# Fitting an antibody to methyltransferase G

A leucine flanked by a proline and a tyrosine forms a hydrophobic landmark on a surface loop of the target, bacterial ribosomal RNA small subunit methyltransferase G. The site around it takes in strands, helices and loops dotted with glutamates, and the binder is an antibody Fv. All structures and binding effects described here are computed, and none is measured.

Target sequence: MREVVRQAALTATLRRAQVLGYIGTGDIGKYIHHAQAHLQAARPTPNSKWCDLGSGGGLPGLLVALERPDLELTLIDRSVARAKFLENALREIGAAENVEVVTGDASEVAHNPLYRARYDGVFSRSFGPPSATVECAVALLSRGGRLVVSEPPEPSEERWPSGPLGALGFEKLTVVEGPPRFVTMSLANFPESGVPRKWARIRKKPLF

Starting design: VH: QVQLQESGPGLVKPSQTLSLTCSFSGFSFTTGLNIIGWIRQPSGKGLEWLAYIFGDGNTYYNPSLKSRLTISKDTSKNQVSLKITSVTAADTAVYFCARVRSGYLVYWGQGTLVTVSS VL: DIQMTQSTSSLSASVGDRVTITCRASQRIRGFIAWYQQKPGKAVKLLIYYASSLQSGVPSRFSGSGSGTDYTLTISSLQQEDFATYFCQQTLSPPPTFGQGTKLEIK

Here is the predicted structure of the unmutated complex.
Amino acid sequence: MREVVRQAALTATLRRAQVLGYIGTGDIGKYIHHAQAHLQAARPTPNSKWCDLGSGGGLPGLLVALERPDLELTLIDRSVARAKFLENALREIGAAENVEVVTGDASEVAHNPLYRARYDGVFSRSFGPPSATVECAVALLSRGGRLVVSEPPEPSEERWPSGPLGALGFEKLTVVEGPPRFVTMSLANFPESGVPRKWARIRKKPLF
Amino acid sequence: QVQLQESGPGLVKPSQTLSLTCSFSGFSFTTGLNIIGWIRQPSGKGLEWLAYIFGDGNTYYNPSLKSRLTISKDTSKNQVSLKITSVTAADTAVYFCARVRSGYLVYWGQGTLVTVSS
Amino acid sequence: DIQMTQSTSSLSASVGDRVTITCRASQRIRGFIAWYQQKPGKAVKLLIYYASSLQSGVPSRFSGSGSGTDYTLTISSLQQEDFATYFCQQTLSPPPTFGQGTKLEIK
Repeated sequence: MREVVRQAALTATLRRAQVLGYIGTGDIGKYIHHAQAHLQAARPTPNSKWCDLGSGGGLPGLLVALERPDLELTLIDRSVARAKFLENALREIGAAENVEVVTGDASEVAHNPLYRARYDGVFSRSFGPPSATVECAVALLSRGGRLVVSEPPEPSEERWPSGPLGALGFEKLTVVEGPPRFVTMSLANFPESGVPRKWARIRKKPLF
Repeated sequence: QVQLQESGPGLVKPSQTLSLTCSFSGFSFTTGLNIIGWIRQPSGKGLEWLAYIFGDGNTYYNPSLKSRLTISKDTSKNQVSLKITSVTAADTAVYFCARVRSGYLVYWGQGTLVTVSS
Repeated sequence: DIQMTQSTSSLSASVGDRVTITCRASQRIRGFIAWYQQKPGKAVKLLIYYASSLQSGVPSRFSGSGSGTDYTLTISSLQQEDFATYFCQQTLSPPPTFGQGTKLEIK
């Protein structure tokens, strides 16, 4: 599929995501630009394994699948409807063989040895609060793997406290200034086997 | 088009080693996204999972059978092999291989019957 | 290990019937369940994944539902080709475990 045709297919897919309420009503071009910047901030090595945590309407996951077909990519979303949309979208843009969609709660998926500690990196955009995001992502990463999180333009400093992140096993917190803005962190040590906790516990008693 | 085909000896004597081969086509088996599993079914009975192998070489075994099982791959031949040592009549079953996607057994072979004589 | 129980081992029905097959998990599996169809001499077929998602190429008369520990497969209007054995499988964590199967027979 030629580049122009694939880009048009992605645009059409994202417009359908808007109609379905899976992404916001803003400009599609700005959403694509944000996803491209997310990929640039992540700088995945060739043929590496990445996860899009809470992929939603497919950003950045669908863009990453299109621009980096060398990556082994998993899109995780708890919604049956959004996961079906993502499966169809991957076929339409010609990326279905190199990408898988996993339907399920990330806090439960991350306990399955098929996914736990398997990823060189995790993308996260609008998954949840920072504490929930890091707790679910940390269990998916291999040693040295990186979490790359989309950030609001002017975030509070309290969003990424070094103590709790260090206790989970993260190090090397870096800000990629924007706009758009991202935070990256690397896994130095594997978390306790009980991490992530059940979703209800994560929500009720966040680690920070 | 994904296809998997099992082959095996048909008949094996007790105490010997059962060797099975899964030949596959239509997908690349070099990454951790691709998983091939072995499942068996004794006559008139339910399905029992035996092992997984990832395209990157990682393996998981059924804990109740782990001491007798070895799963391996030969990427150059597009084959996965399963060995079961010290077989008994309880190992008589139809043996299936299947491709796992997103945690599910999406594509199955037709199965191969193995009978342990006795 | 998570045990999966299909309490009905066989079920008789006629073409056109609505059929429900049940499966119970020994602990909450939060929708991590698949349903398979097995016919003699044929490859096993995935019907339903993640409790309710229909696999590509599977007729829409098949549906899945349930939560917690209790799950069902429903065939809304039984066809001649649907007489088979049906298995549930939990996919929450290895080892993957299967129900005993429910054989659906012509009445």

The prefixes H: and L: mark the binder's heavy and light chains, while target residues have no prefix. Numbering is sequential along each chain. Each variant is compared with the parent sequence, meaning the best design up to that point.

## The heavy-chain loops and their surroundings

Which tag fits the H:G32A variant: better, worse or tie?

Result: Better, by prediction. In CDR-H1, H:Gly32 only grazes Lys49 and Glu72. Alanine rests against Lys49 and hydrogen-bonds to Glu72 through its own backbone. The added methyl group probably supplies contact surface while restraining a flexible loop. The mutation is kept.

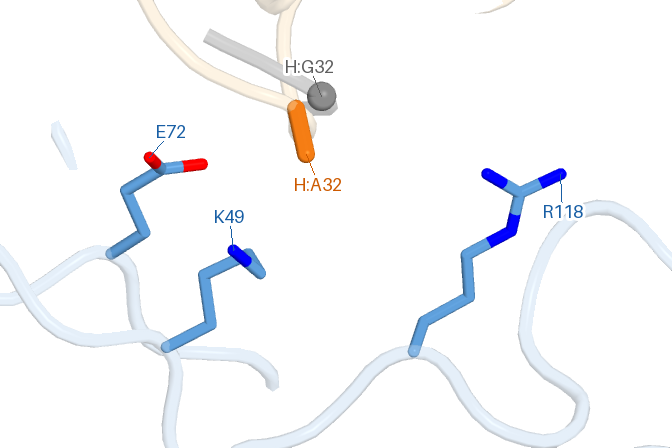
H:G32A beside Lys49, Glu72 and Arg118, with the old side chain gray, the new one orange and target residues blue. Dashes in these pictures mark polar contacts in a single prediction; only those that persist from model to model count as bonds in the text.

If H:N58P/L:I33L goes into the binder, is the complex more or less stable?

Result: More stable in the model. In CDR-H2, H:Pro58 lies against Arg118, which the asparagine hardly reaches. Position L:33 in CDR-L1 has no lasting target contact with either side chain, and H:Thr31 loses a hydrogen bond to Glu72. Proline may stiffen its loop, or leucine may improve internal packing, but their effects cannot be separated. Both carry forward.

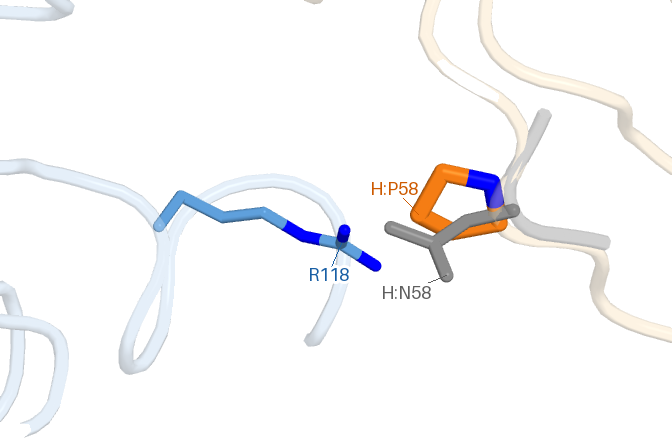
H:N58P beside target Arg118.

Which binds more strongly, H:L33N/H:R99K or the parent sequence?

Result: The parent is predicted to bind more strongly, and it stays. H:Leu33 in CDR-H1 spans Glu72, Asn98, Val99 and Glu100. Of these, asparagine retains only Glu72, though it adds a hydrogen bond to Lys49. In CDR-H3, lysine fails to keep the salt bridge from H:Arg99 to Glu97, suggesting that positive charge alone is insufficient. Either loss could explain the decline.

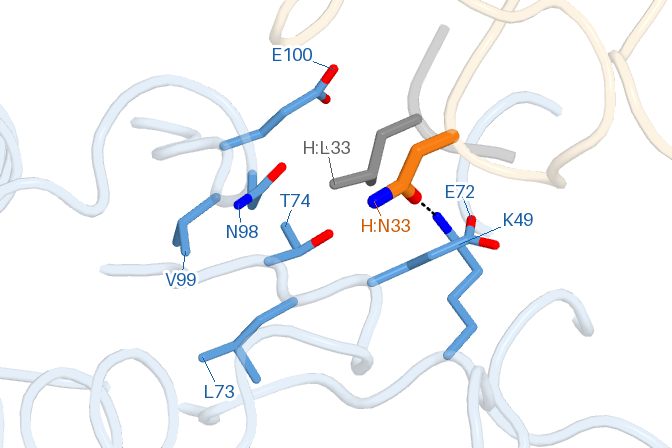
H:L33N among target residues including Lys49, Glu72, Asn98, Val99 and Glu100.

How does H:T31F/H:F54V fare against the parent sequence?

Result: It is predicted to fare about equally. H:Phe31 keeps threonine's contact with Glu72 and also reaches Asn98. Meanwhile, valine only skims Leu114 and Arg118, where H:Phe54 sits snugly, and H:Ile35 and H:Tyr60 gain contact with Leu114. Gains and losses may cancel. Neither mutation is kept.

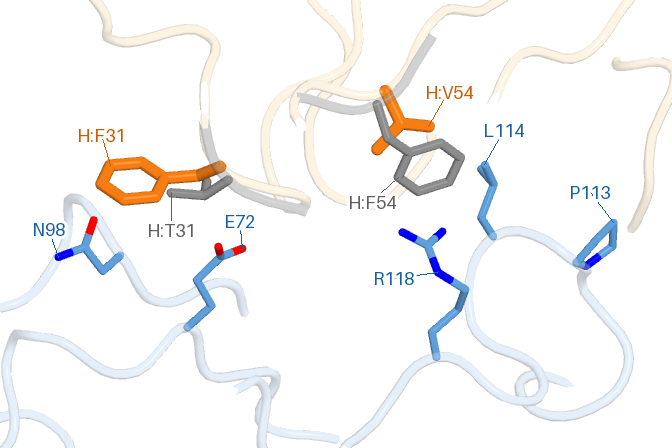
H:T31F/H:F54V with target Glu72, Asn98, Pro113, Leu114 and Arg118.

Is H:F54Y/H:R99Q better, worse or a tie?

Result: Far worse, by prediction. In the parent, H:Phe54 lies against Leu114 and Arg118, and H:Arg99 pairs with Glu97. The variant cannot be placed reliably on the target, so its contacts are unknown. Tyrosine adds a hydroxyl and glutamine removes a charge, and either could be responsible. The parent stays.

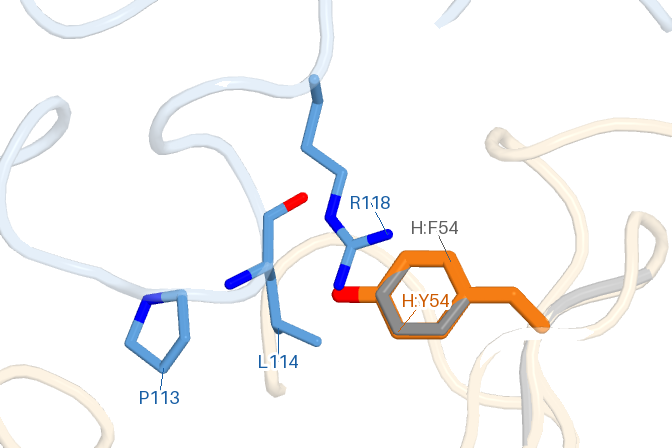
H:F54Y laid onto the parent's pose, near target Pro113, Leu114 and Arg118.

## The light chain and the target helices

With L:S53F in the binder, is the complex more or less stable?

Result: Much less stable in the model. L:Ser53 in CDR-L2 just brushes Val80, and with phenylalanine no dependable binding arrangement emerges. A large ring may simply lack room here, since a slight contact need not mean empty space. The mutation is dropped.

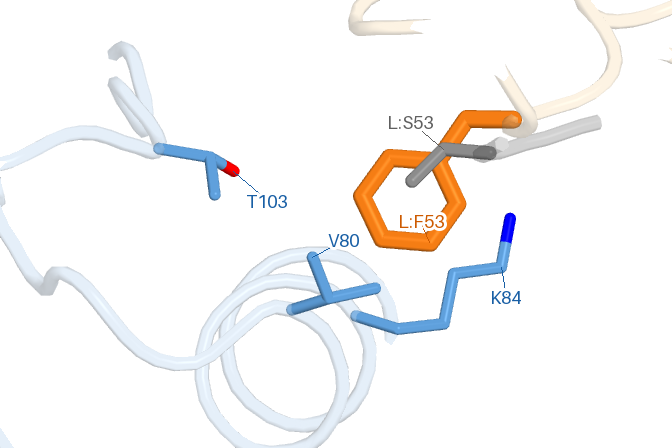
L:S53F with target Val80, Lys84 and Thr103.

How does L:R30S rank against the parent sequence for binding strength?

Result: The variant appears stronger in the prediction. L:Arg30 in CDR-L1 lies against Glu108 and forms a salt bridge with it, whereas serine offers a hydrogen bond. These contacts alone do not explain the gain. Exposed salt bridges often contribute little, and a short side chain may cost less to hold still. Serine joins the parent sequence.

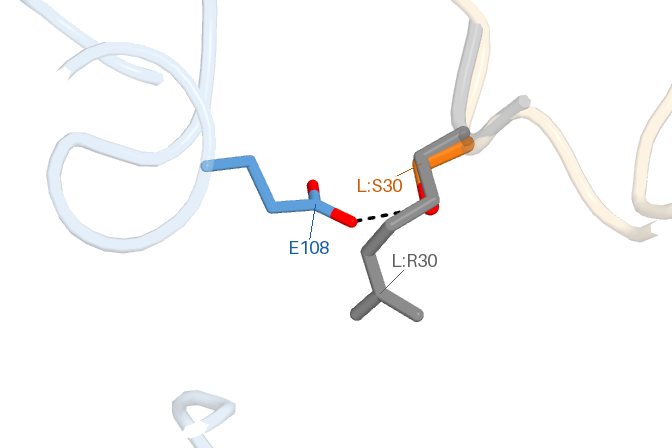
L:R30S beside target Glu108.

## Around Pro113, Leu114 and Arg118

Compared with the parent sequence, how does H:I35F/H:D56Q fare?

Result: It is predicted to fare far worse. H:Asp56 in CDR-H2 forms salt bridges with Lys49 and Arg118, while neutral glutamine holds neither. Position H:35 in CDR-H1 only grazes Leu114 before and after. H:Tyr60 gains contact with Leu114, but the links from H:Gly103 to Tyr115, L:Phe32 to Glu108 and L:Thr91 to Asn112 disappear. Lost charge, added bulk or both may unsettle the interface. Neither mutation is kept.

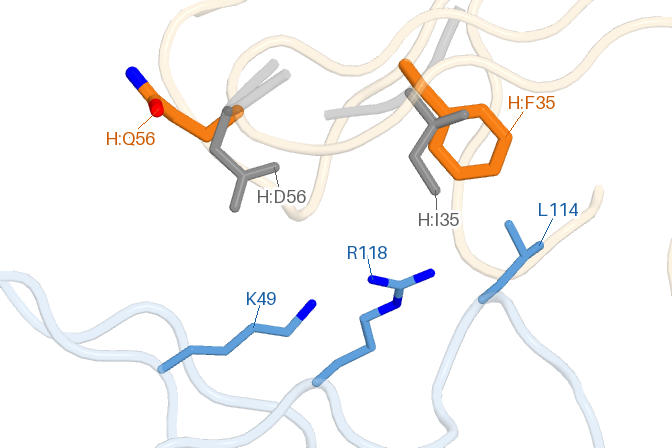
H:I35F/H:D56Q with target Lys49, Leu114 and Arg118.

Better, worse or tie: which describes H:Y52G/H:P58I?

Result: Far worse, as computed. Glycine removes the CDR-H2 ring that rests on Leu114. H:Ile58 meets Arg118 more fully than proline now does, H:Ile35 gains contact with Leu114, and H:Ser102 adds a hydrogen bond to Glu100. The missing ring or a looser loop plausibly outweighs these gains, although neither mutation is tested alone. The parent stays.

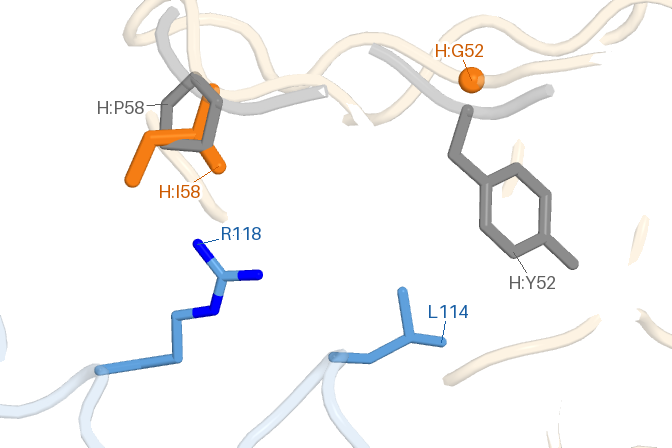
H:Y52G/H:P58I with target Leu114 and Arg118.

Does H:Y60W/L:P94L make the complex more or less stable?

Result: More stable, by prediction. Both positions, in CDR-H2 and CDR-L3, touch Pro113 before and after. Tryptophan gives up tyrosine's hydrogen bond to the Pro113 backbone, while H:Ser102 gains one to Glu100. Larger nonpolar side chains may cover the proline ring better. The credit belongs to the pair, and both carry forward.

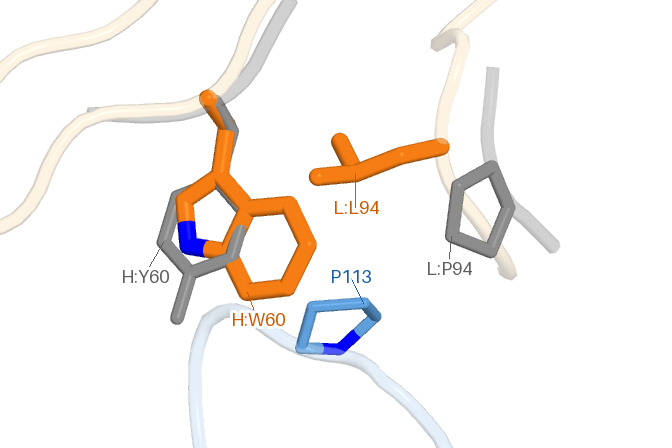
H:Y60W/L:P94L around target Pro113.

## Glu97, Glu108 and the wider interface

Which holds the target more strongly, H:F27R/H:I35M or the parent sequence?

Result: The parent is expected to bind more strongly, and it is retained. H:Arg27 in CDR-H1 forms a salt bridge with Glu97, which phenylalanine scarcely reaches, but H:Arg99 loses its own bridge to that glutamate. The arginines may compete for the same partner. H:Met35 contacts Leu114 as isoleucine does in this parent, though it could carry a cost too.

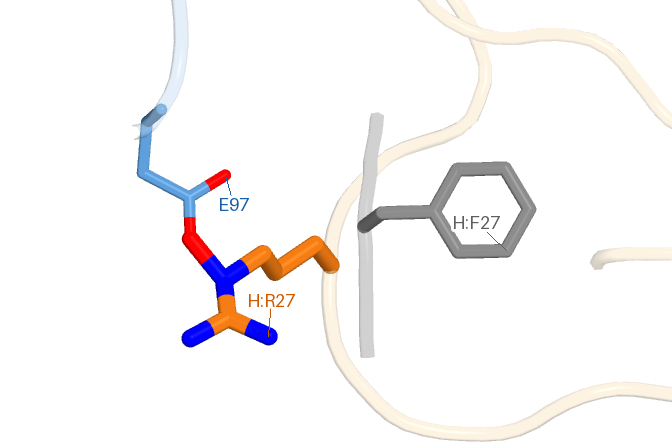
H:F27R beside target Glu97.

How does L:S30R/L:F32L fare relative to the parent sequence?

Result: It fares far worse in the model. L:Phe32 in CDR-L1 covers Gly104, Glu108 and Val109, whereas leucine merely brushes Thr103. L:Arg30 regains its Glu108 salt bridge but sits near the like charge of Lys198. Elsewhere, H:Leu33 loses Val99 and L:Leu92 loses its backbone hydrogen bond to Asn112. Arginine already ranks below serine here, and losing the ring probably adds to the cost. Both mutations are dropped.

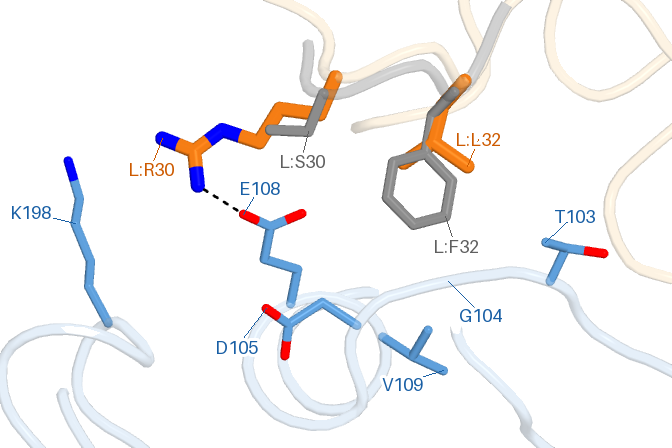
L:S30R/L:F32L near target residues including Thr103, Gly104, Glu108, Val109 and Lys198.

Which tag suits H:W60L/L:S53T: better, worse or tie?

Result: A predicted tie. Leucine keeps tryptophan's contact with Pro113, and threonine, like serine, only skims Val80 and Lys84. H:Asp56 loses its bridge to Arg118 and L:Tyr49 its hydrogen bond to Lys84, with no clear net cost. The parent stays.

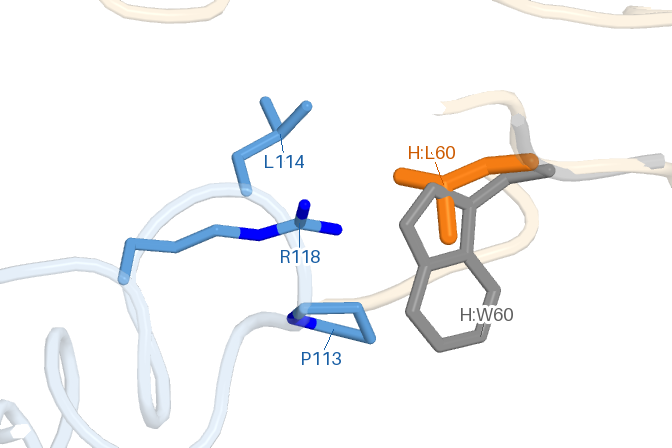
H:W60L with target Pro113, Leu114 and Arg118.

If the binder carries H:R101E, is the complex more or less stable?

Result: Far less stable, as modelled. H:Arg101 in CDR-H3 donates hydrogen bonds to the backbone of Ala96 and Val99. Glutamate's side chain cannot do this and finds no lasting partner. H:Arg99 also loses its bridge to Glu97, and H:Ser102 a hydrogen bond to Glu100, perhaps because this acidic patch repels the new charge. Arginine stays.

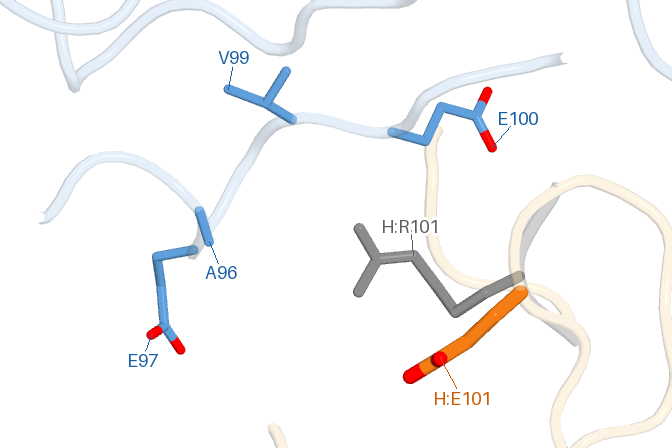
H:R101E with target Ala96, Glu97, Val99 and Glu100.

Which binds more strongly, L:S53T alone or the parent sequence?

Result: Neither, as they look equivalent in the prediction. Both side chains lightly touch Val80 and Lys84. Hydrogen bonds to Lys84 from L:Tyr49 and the L:Leu54 backbone disappear, suggesting that they contribute little. The parent is retained.

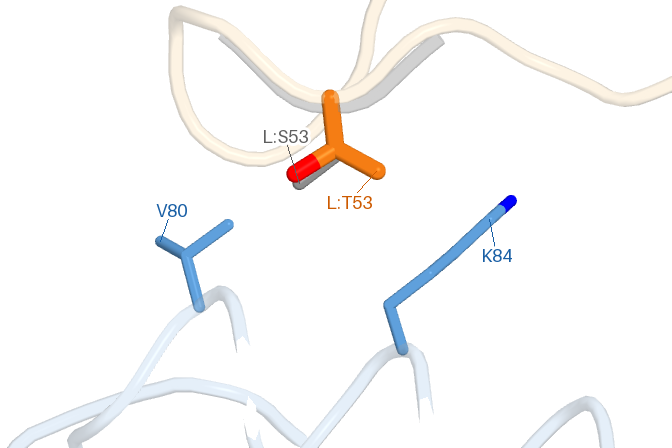
L:S53T beside target Val80 and Lys84.

## The whole interface

The best design carries H:G32A/H:N58P/H:Y60W/L:R30S/L:I33L/L:P94L. Its predicted binding is far better than that of the starting design, and its interface is modelled with confidence.

Final design: VH: QVQLQESGPGLVKPSQTLSLTCSFSGFSFTTALNIIGWIRQPSGKGLEWLAYIFGDGPTWYNPSLKSRLTISKDTSKNQVSLKITSVTAADTAVYFCARVRSGYLVYWGQGTLVTVSS VL: DIQMTQSTSSLSASVGDRVTITCRASQRISGFLAWYQQKPGKAVKLLIYYASSLQSGVPSRFSGSGSGTDYTLTISSLQQEDFATYFCQQTLSLPPTFGQGTKLEIK

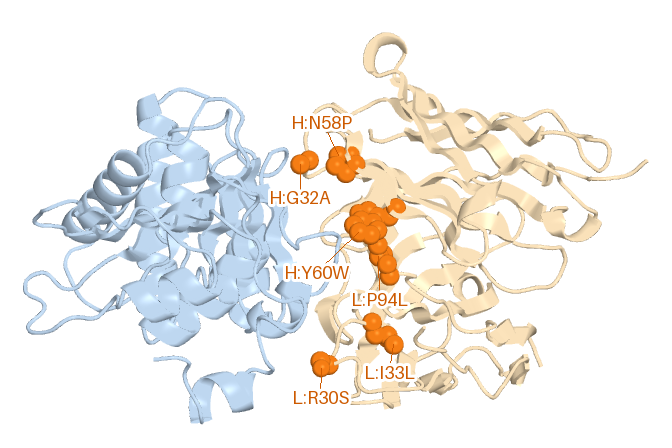
The final complex, with the target pale blue, the binder pale orange and side chains that differ from the start as orange spheres.

At the acidic stretch around Glu97, the predictions favor arginine at H:101 and probably at H:99, with H:Ser102 and H:Gly103 supplying hydrogen bonds nearby. Alanine is preferred to glycine at H:32, beside Lys49 and Glu72. Serine is preferred to arginine at L:30, facing Glu108.

The evidence for other positions comes from paired mutations and is less certain. It favors sizeable nonpolar side chains at H:60 and L:94 around Pro113, an aromatic ring at H:52 against Leu114, and another at L:32 over Glu108 and Val109. It also supports leucine at H:33 across the strands and aspartate at H:56 facing Lys49.

The predictions argue against a negative charge at H:101 and a bulky ring at L:53, where small serine or threonine fits. They also caution against adding a salt bridge that displaces an existing one or brings like charges together.